A minibinder against a streptococcal DUF6287 protein

A single tryptophan lies among the strands of this binding site, beside loops rich in lysine, glycine and proline. The target is a DUF6287 domain-containing protein from Streptococcus, possibly one domain of it, and the binder has 63 residues. Every structure and outcome described here is computed, not measured.

Target sequence: MLKKENTSKEAIDTSKASENEKKKEEEIQKLKEQLTSLDSEVSESEKVVSKLKEETAVPKLDIEALRNNDLSSLKGTWRTASGKEFVINDSINESSEIYAIGYRDGQKVESTYELKVPKGQERPKSDTASFGIWPKGLMAGGAVLYAIPRGIVKSAGQYTDQSNTAEDRLVAGQSPSMFTEPENFYYRVKPDTSKLEEEEKNLAQLQAEREAIKTSLESKEKKKN

Starting binder: GFDVMDLFDKYKVKLDEDPGWYVNIKKLSDGTYLVKLNWLEKPAEFFKVYFEDGEYKLEKINQ

This is the structural model for those sequences.
């Protein structure tokens, strides 16, 4: 009588342990499938964020490259406080062209300038780069264009830079007094980062979900043992 | 025409970043060109550009 009761209790306990192990294995498999899906979503989100970071990156002026006639760091749109613009495209190294937007009597005026780059010359070291700049198609006229990196204060004799020196900036003119005219400095137009910020939040949420699933898997697999 | 930057390179006219520079060109009645190399912080330099023997040539002048 007692041995029969003990045998039935052991058979029932063994059957419950087998069901619990099977249920635990199914939960682990679901978490592994969720983890695989989240790994894929994180990977795709990382690609989106990386592309948006590249598209919204604010290039730094590269004075050494500019002084060696690699004009790439000039690319972008540069704007004065009054809304005058220089637009410098990806083709700058080939074309040497700057597209200018200005205003005359309140009317928008568009024009094309050419940068005049020194050729075949070894030049002394400098913290700035400068170029001749002419309207396209003219033989006469011109001005100097300065590219001045953030952190550099440009002075010329009695004329001290009164621009926002925390920023990369351009200025063009025929007189060193131009450095004292902060309204005539061109600052790089910065891209809108709101989409990047939104996608960074989405990525962070996916990463948090993935970590939660990893933690749950580690807990369940540790108890299995 | 001619590209004054090519002539400056050929004739070893030095162009520094400091002080900055820019160029004015005036065509004269005799068909030559007066080239003024302006500097923001030092005296201008003057050149004559003329066509001779199938090419444009550059000569520094005292003006």
């Amino acid at each position: 009588m007692l041995k029969k009761e003990n045998t039935s209790k052991e058979a029932i306990d063994t059957s419950k342990a087998s069901e619990n192990e099977k249920k635990k294995e199914e939960e682990i498999q679901k978490l592994k499938e969720q983890l695989t899906s989240l790994d894929s979503e994180v990977s795709e989100s990382e690609k989106v964020v990386s592309k948006l970071k590249e598209e919204t990156a604010v290039p730094k002026l590269d004075i050494e490259a500019l002084r060696n006639n690699d004009l790439s760091s000039l690319k972008g749109t540069w704007r004065t406080a009054s809304g005058k613009e220089f637009v410098i495209n990806d083709s700058i190294n080939e074309s040497s062209e700057i597209y200018a937007i200005g205003y005359r009597d309140g009317q928008k005026v568009e024009s094309t300038y050419e940068l005049k780059v020194p050729k075949g010359q070894e030049r002394p070291k400098s913290d700035t780069a400068s170029f001749g700049i002419w309207p396209k198609g003219l033989m006469a006229g011109g001005a100097v264009l300065y590219a001045i990196p953030r952190g550099i204060v440009k002075s010329a004799g009695q004329y001290t830079d009164q621009s926002n020196t925390a920023e990369d900036r351009l200025v063009a003119g025929q007189s060193p007094s131009m450095f004292t005219e902060p309204e005539n400095f061109y600052y790089r137009v910065k891209p809108d980062t709101s989409k990047l910020e939104e996608e960074e939040k989405n990525l962070a949420q996916l990463q948090a979900e993935r970590e939660a699933i990893k933690t749950s898997l580690e807990s369940k697999e540790k108890k299995k043992n | 025409g001619f590209d004054v930057m090519d002539l400056f390179d050929k004739y070893k006219v030095k162009l520094d970043e400091d002080p900055g520079w820019y160029v004015n060109i005036k065509k004269l009645s005799d068909g030559t060109y007066l080239v003024k190399l302006n500097w923001l912080e030092k005296p201008a330099e003057f050149f004559k550009v003329y066509f001779e023997d199938g090419e444009y040539k550059l000569e520094k002048i005292n003006q």

The tryptophan is target W134. Below, residues numbered up to 63 are the binder's, and all higher numbers are the target's. Each round mutates the best design so far, the parent, and is judged against it.

Round 1 tries D3Y/Y22F/V23I. D3 forms a salt bridge with target K119, while on the binder's first strand Y22 rests against G142, A143 and Q174, and V23 against W134. The variant is predicted to bind much more weakly. It has no reliable pose, so the lost charge, lost hydroxyl and added bulk cannot be weighed separately.

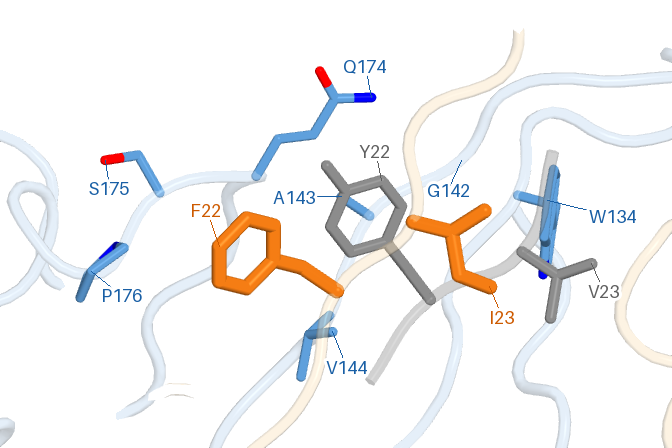
Y22F and V23I near target W134, G142, A143 and Q174, with old side chains gray, new ones orange and target residues blue. Here and below, any dashes link polar atoms that lie close in one sampled model; the discussion ignores those that don't recur across predictions.

Round 2, Y22E/I25V, changes the same tyrosine and an isoleucine that contacts target M139. This is a far poorer predicted binder, again without a dependable pose. Both mutations remove nonpolar surface, which may matter on this strand.

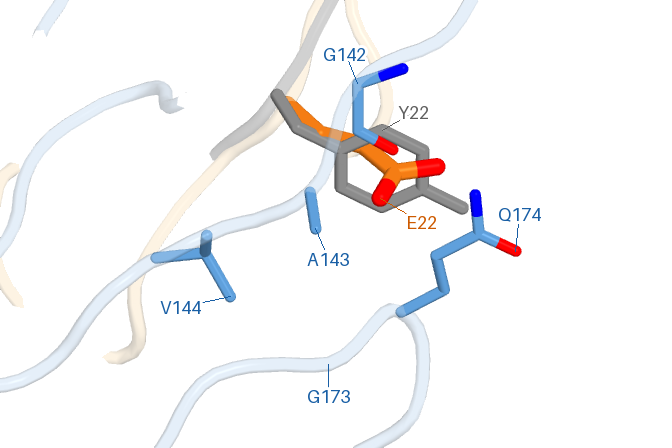
Y22E near target G142, A143, V144 and Q174.

In round 3, L15K/E17W alters a binder loop. L15 lies against target P118 and hydrogen-bonds through its backbone to Q121; E17 pairs with R67 and R123. The mutations are expected to reduce affinity. K15 only grazes Q121 and W17 finds no lasting partner, so the likely cost is a nonpolar contact and the pairing of an acid with the arginines.

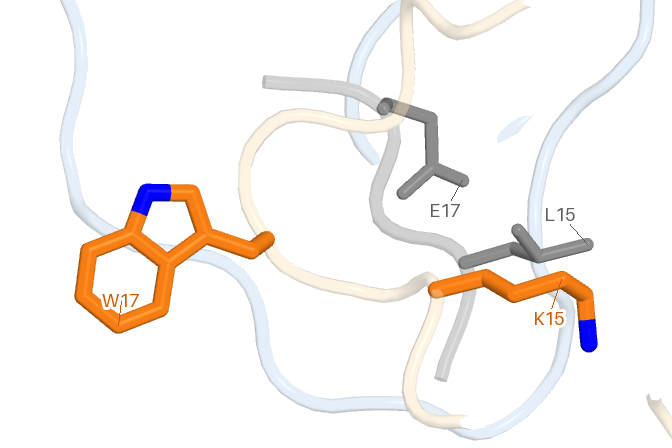
L15K and E17W, with no target residue close enough to be drawn.

Round 4 tests M5Y/L15P. M5, in the first helix, leans on target K116 and K119, and L15 on P118. Predicted binding is weaker. Y5 retains only K119, P15 leaves P118, and the D3 salt bridge disappears. A rigid ring may fit poorly at either position.

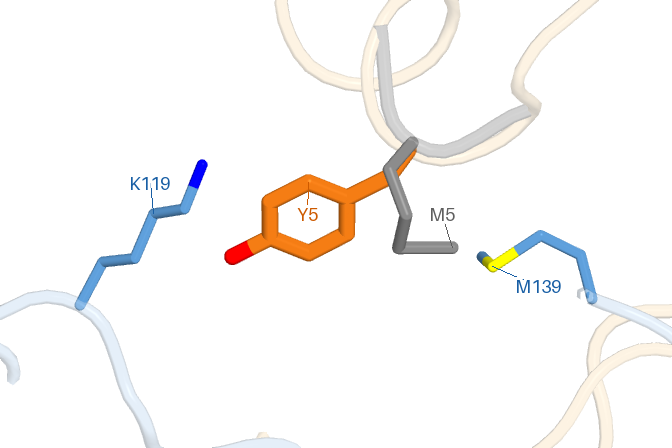
M5Y near target K119 and M139.

Round 5 makes the single mutation N24D, at a strand residue that just brushes target G141 and G142. The variant is predicted to bind more tightly and becomes the parent. D24 hydrogen-bonds to the backbone of both glycines, although F2 loses M139. A carboxylate is a strong acceptor for exposed backbone NH groups, which probably explains the gain.

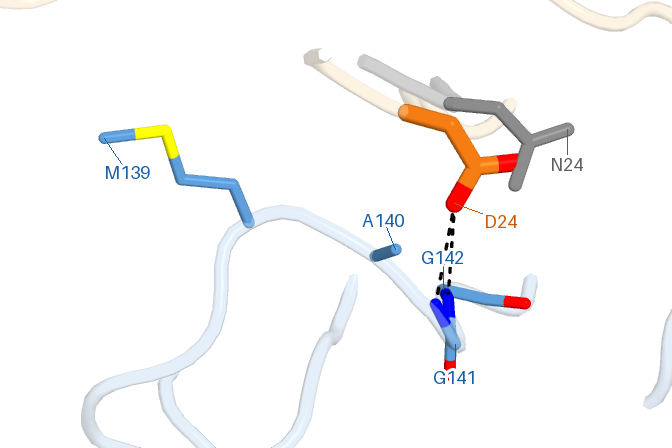
N24D beside target M139, A140, G141 and G142.

Round 6 introduces K14V/P19D/I25M. K14 and P19 lightly touch target Q121 and Y146, respectively, while I25 meets M139 through side chain and backbone. The set is expected to enhance affinity and is carried forward. V14 and D19 remain marginal, but M25 reaches W134 while keeping M139. A flexible methionine plausibly suits this hydrophobic patch, though its contribution is not isolated.

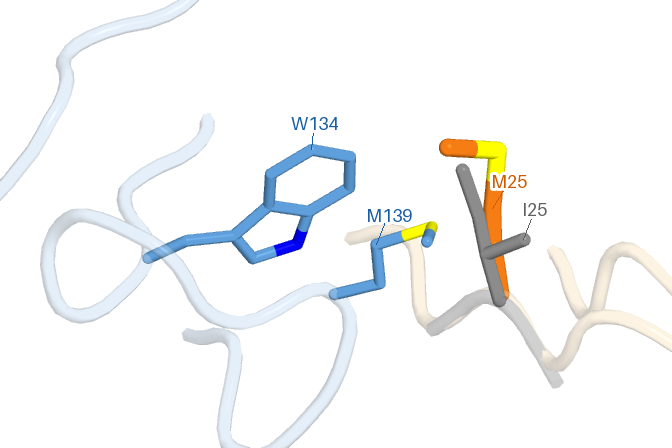
I25M with target W134 and M139.

Round 7 is M5D/K26E/L28N. M5 now spans target K116, V117 and K119; the other two make no lasting contact. A much poorer predicted binder results. D5 stays by the lysines without forming a salt bridge and loses V117, while L15 and D16 come away from P118 and P124. Position 5 may need nonpolar length more than charge, though the strand mutations could also be responsible.

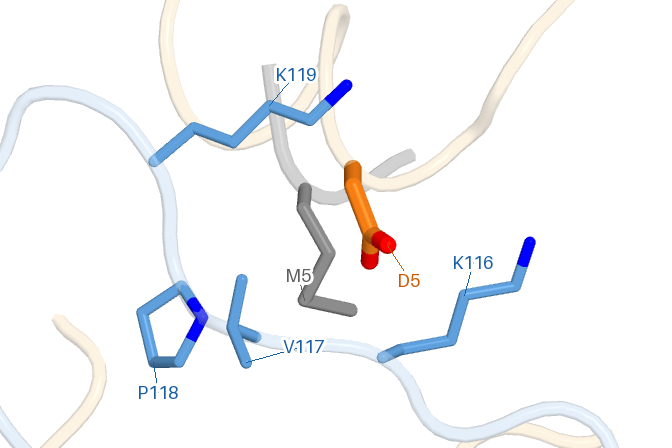
M5D beside target K116, V117, P118 and K119.

Round 8 combines D3E/E17D/Y22M. D3 pairs with target K119, E17 with R67 and R123, and Y22 covers G142, A143 and Q174. Affinity is expected to fall sharply. D17 keeps its salt bridges and hydrogen-bonds to S130, but E3 no longer pairs with K119, and M22 trades G142 for V144. Preserving charge and general character is apparently not enough, although no one mutation can be blamed.

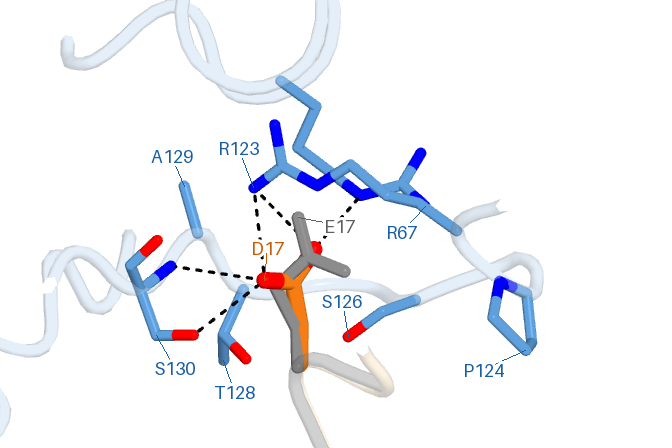
E17D among target R67, R123, A129 and S130.

In round 9, E41N/N62K changes a loop glutamate that contacts target A156, P176 and the G157 backbone, along with a residue that has no steady contact. This is a better predicted binder, and both mutations join the parent. N41 keeps only P176 and K62 gains no partner, so the contacts do not explain the improvement.

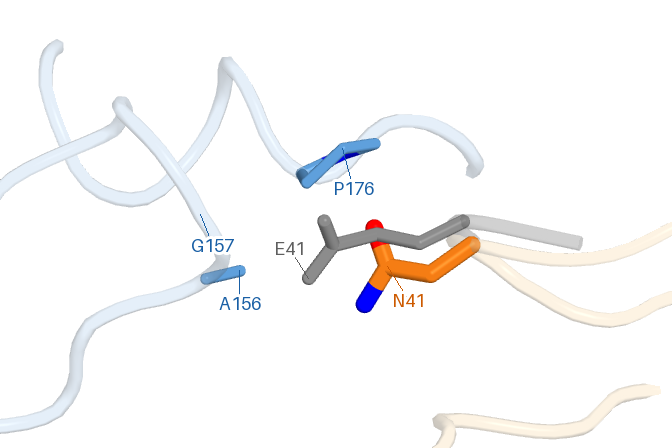
E41N near target A156, G157 and P176.

Round 10 tries D9S/K27H/L40A. D9 touches target K119 and hydrogen-bonds to the Q121 backbone, K27 skims M139, and L40 nestles among V144, Q174, S175, P176 and F179. The variant is predicted to bind far more weakly. S9 bonds instead to the backbone of K119 and G120, H27 has no steady partner, and A40 reaches only P176. Emptying the leucine's largely hydrophobic niche is a likely contributor.

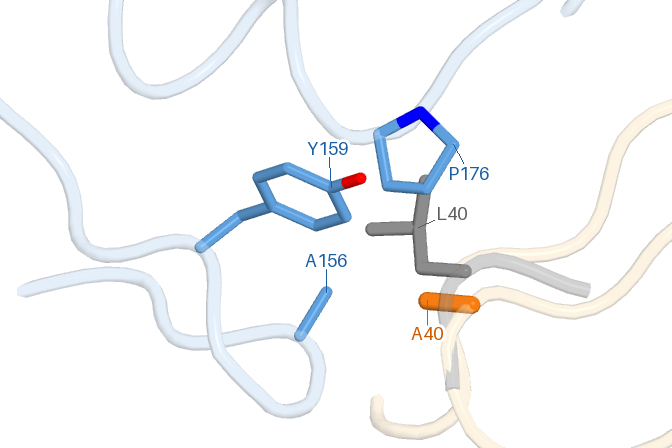
L40A near target A156, Y159 and P176.

Round 11 tests N41T alone, where the asparagine rests on target P176. It is expected to reduce affinity. T41 still meets P176, while elsewhere some contacts form and others break, including the bond from D9 to Q121. No clear local cause emerges.

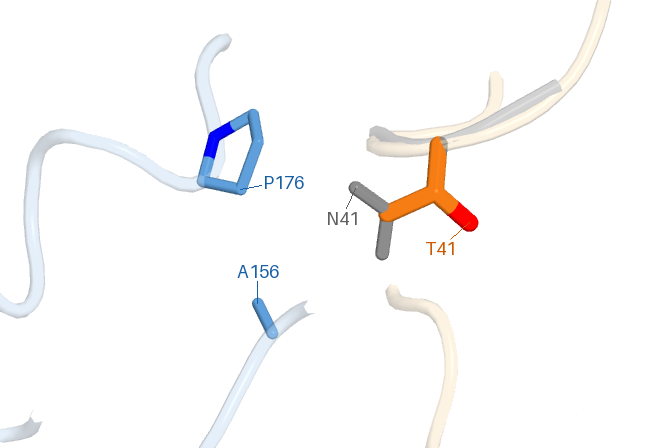
N41T near target A156 and P176.

Round 12 makes D16K, reversing the charge of a loop residue lying against target P124. Predicted binding is much weaker. K16 keeps that contact, and D9 again loses its bond to Q121. Repulsion from the basic target loop is conceivable, but the contacts do little to account for the drop.

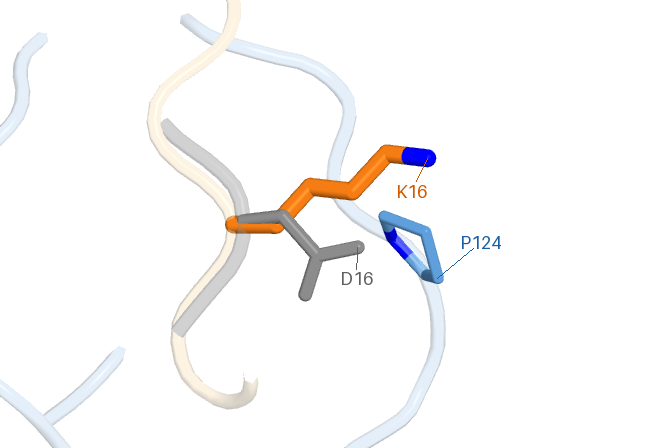
D16K beside target P124.

In round 13, L15G removes the side chain that sits on target P118. This is a much poorer predicted binder. G15 merely brushes R123, and M5, D9 and W21 lose contacts too. Lysine, proline and glycine have all given up P118, suggesting that leucine against the proline ring helps seat this part of the binder.

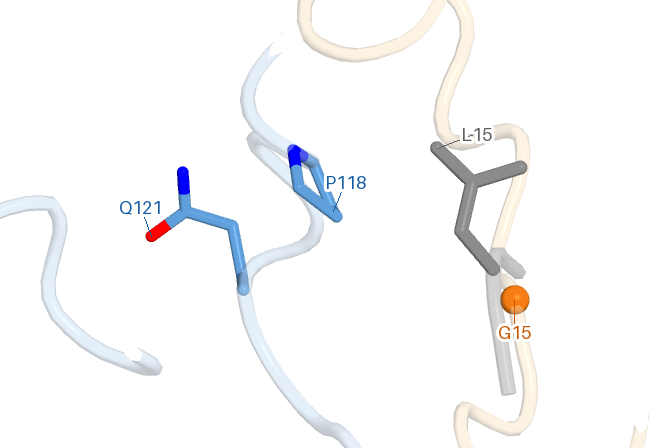
L15G near target P118 and Q121.

Round 14 is V14H/Y33F. V14 skirts target E122, R123 and P124, and Y33, on the second strand, contacts M139. The pair is expected to reduce affinity greatly. H14 remains peripheral and F33 keeps M139, but D9, D16 and E17 each lose an interaction. The binder's loop may have shifted, though either mutation could be the cause.

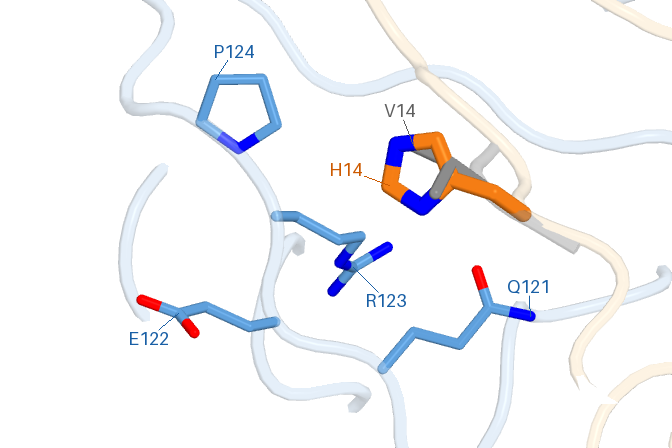
V14H beside target Q121, E122, R123 and P124.

Round 15 brings together D16K/T32S/N41T. D16 and N41 rest on target P124 and P176, and T32 has no steady contact. Predicted binding is essentially unchanged, and the parent stays. K16 holds P124, S32 gains no partner, and T41 grazes A156. The contacts do not explain why mutations that were unfavorable singly are tolerated here, which cautions against simple rules for positions 16 and 41.

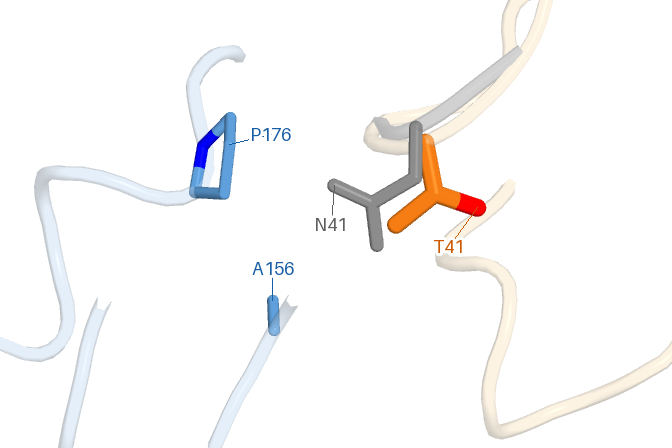
N41T near target A156 and P176.

The best design is the round 9 variant, carrying K14V/P19D/N24D/I25M/E41N/N62K. It is predicted to bind much more tightly than the start, with a confidently modelled interface.

Final binder: GFDVMDLFDKYKVVLDEDDGWYVDMKKLSDGTYLVKLNWLNKPAEFFKVYFEDGEYKLEKIKQ

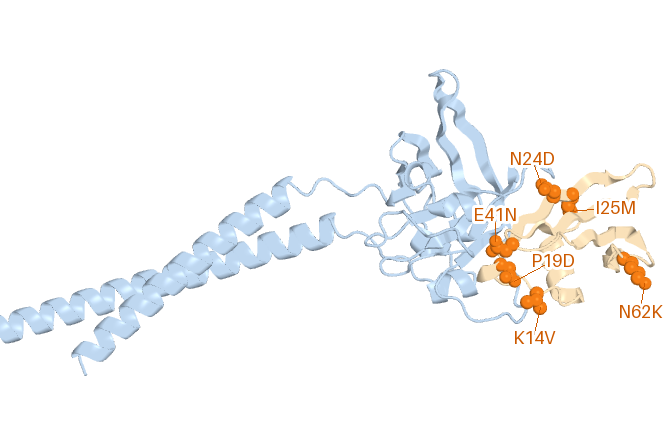
The final complex, target pale blue and binder pale orange, with side chains that differ from the start as orange spheres.

The predictions favor a binder that combines nonpolar packing with well-placed acids. The clearest evidence, from single mutations, supports leucine at 15 against target P118 and aspartate at 24 facing the backbone of G141 and G142. The modelled hydrophobic interface also uses M5 along K116, V117 and K119, W21 against P118 and F131, Y22 over G142 to V144, V23 and M25 on W134, M25 and Y33 on M139, and L40 between V144, P176 and F179. Around it, D3 and D6 pair with target K119, E17 with R67 and R123, and D18 with K154.

The predictions argue against replacing L15 and, less directly, against replacing M5 or Y22, shrinking L40, or altering the acids at 3 and 17, since those changes were tested only in combination. D16 and N41 are the safer choices at their positions, though the computed cost of changing them depends on the rest of the sequence.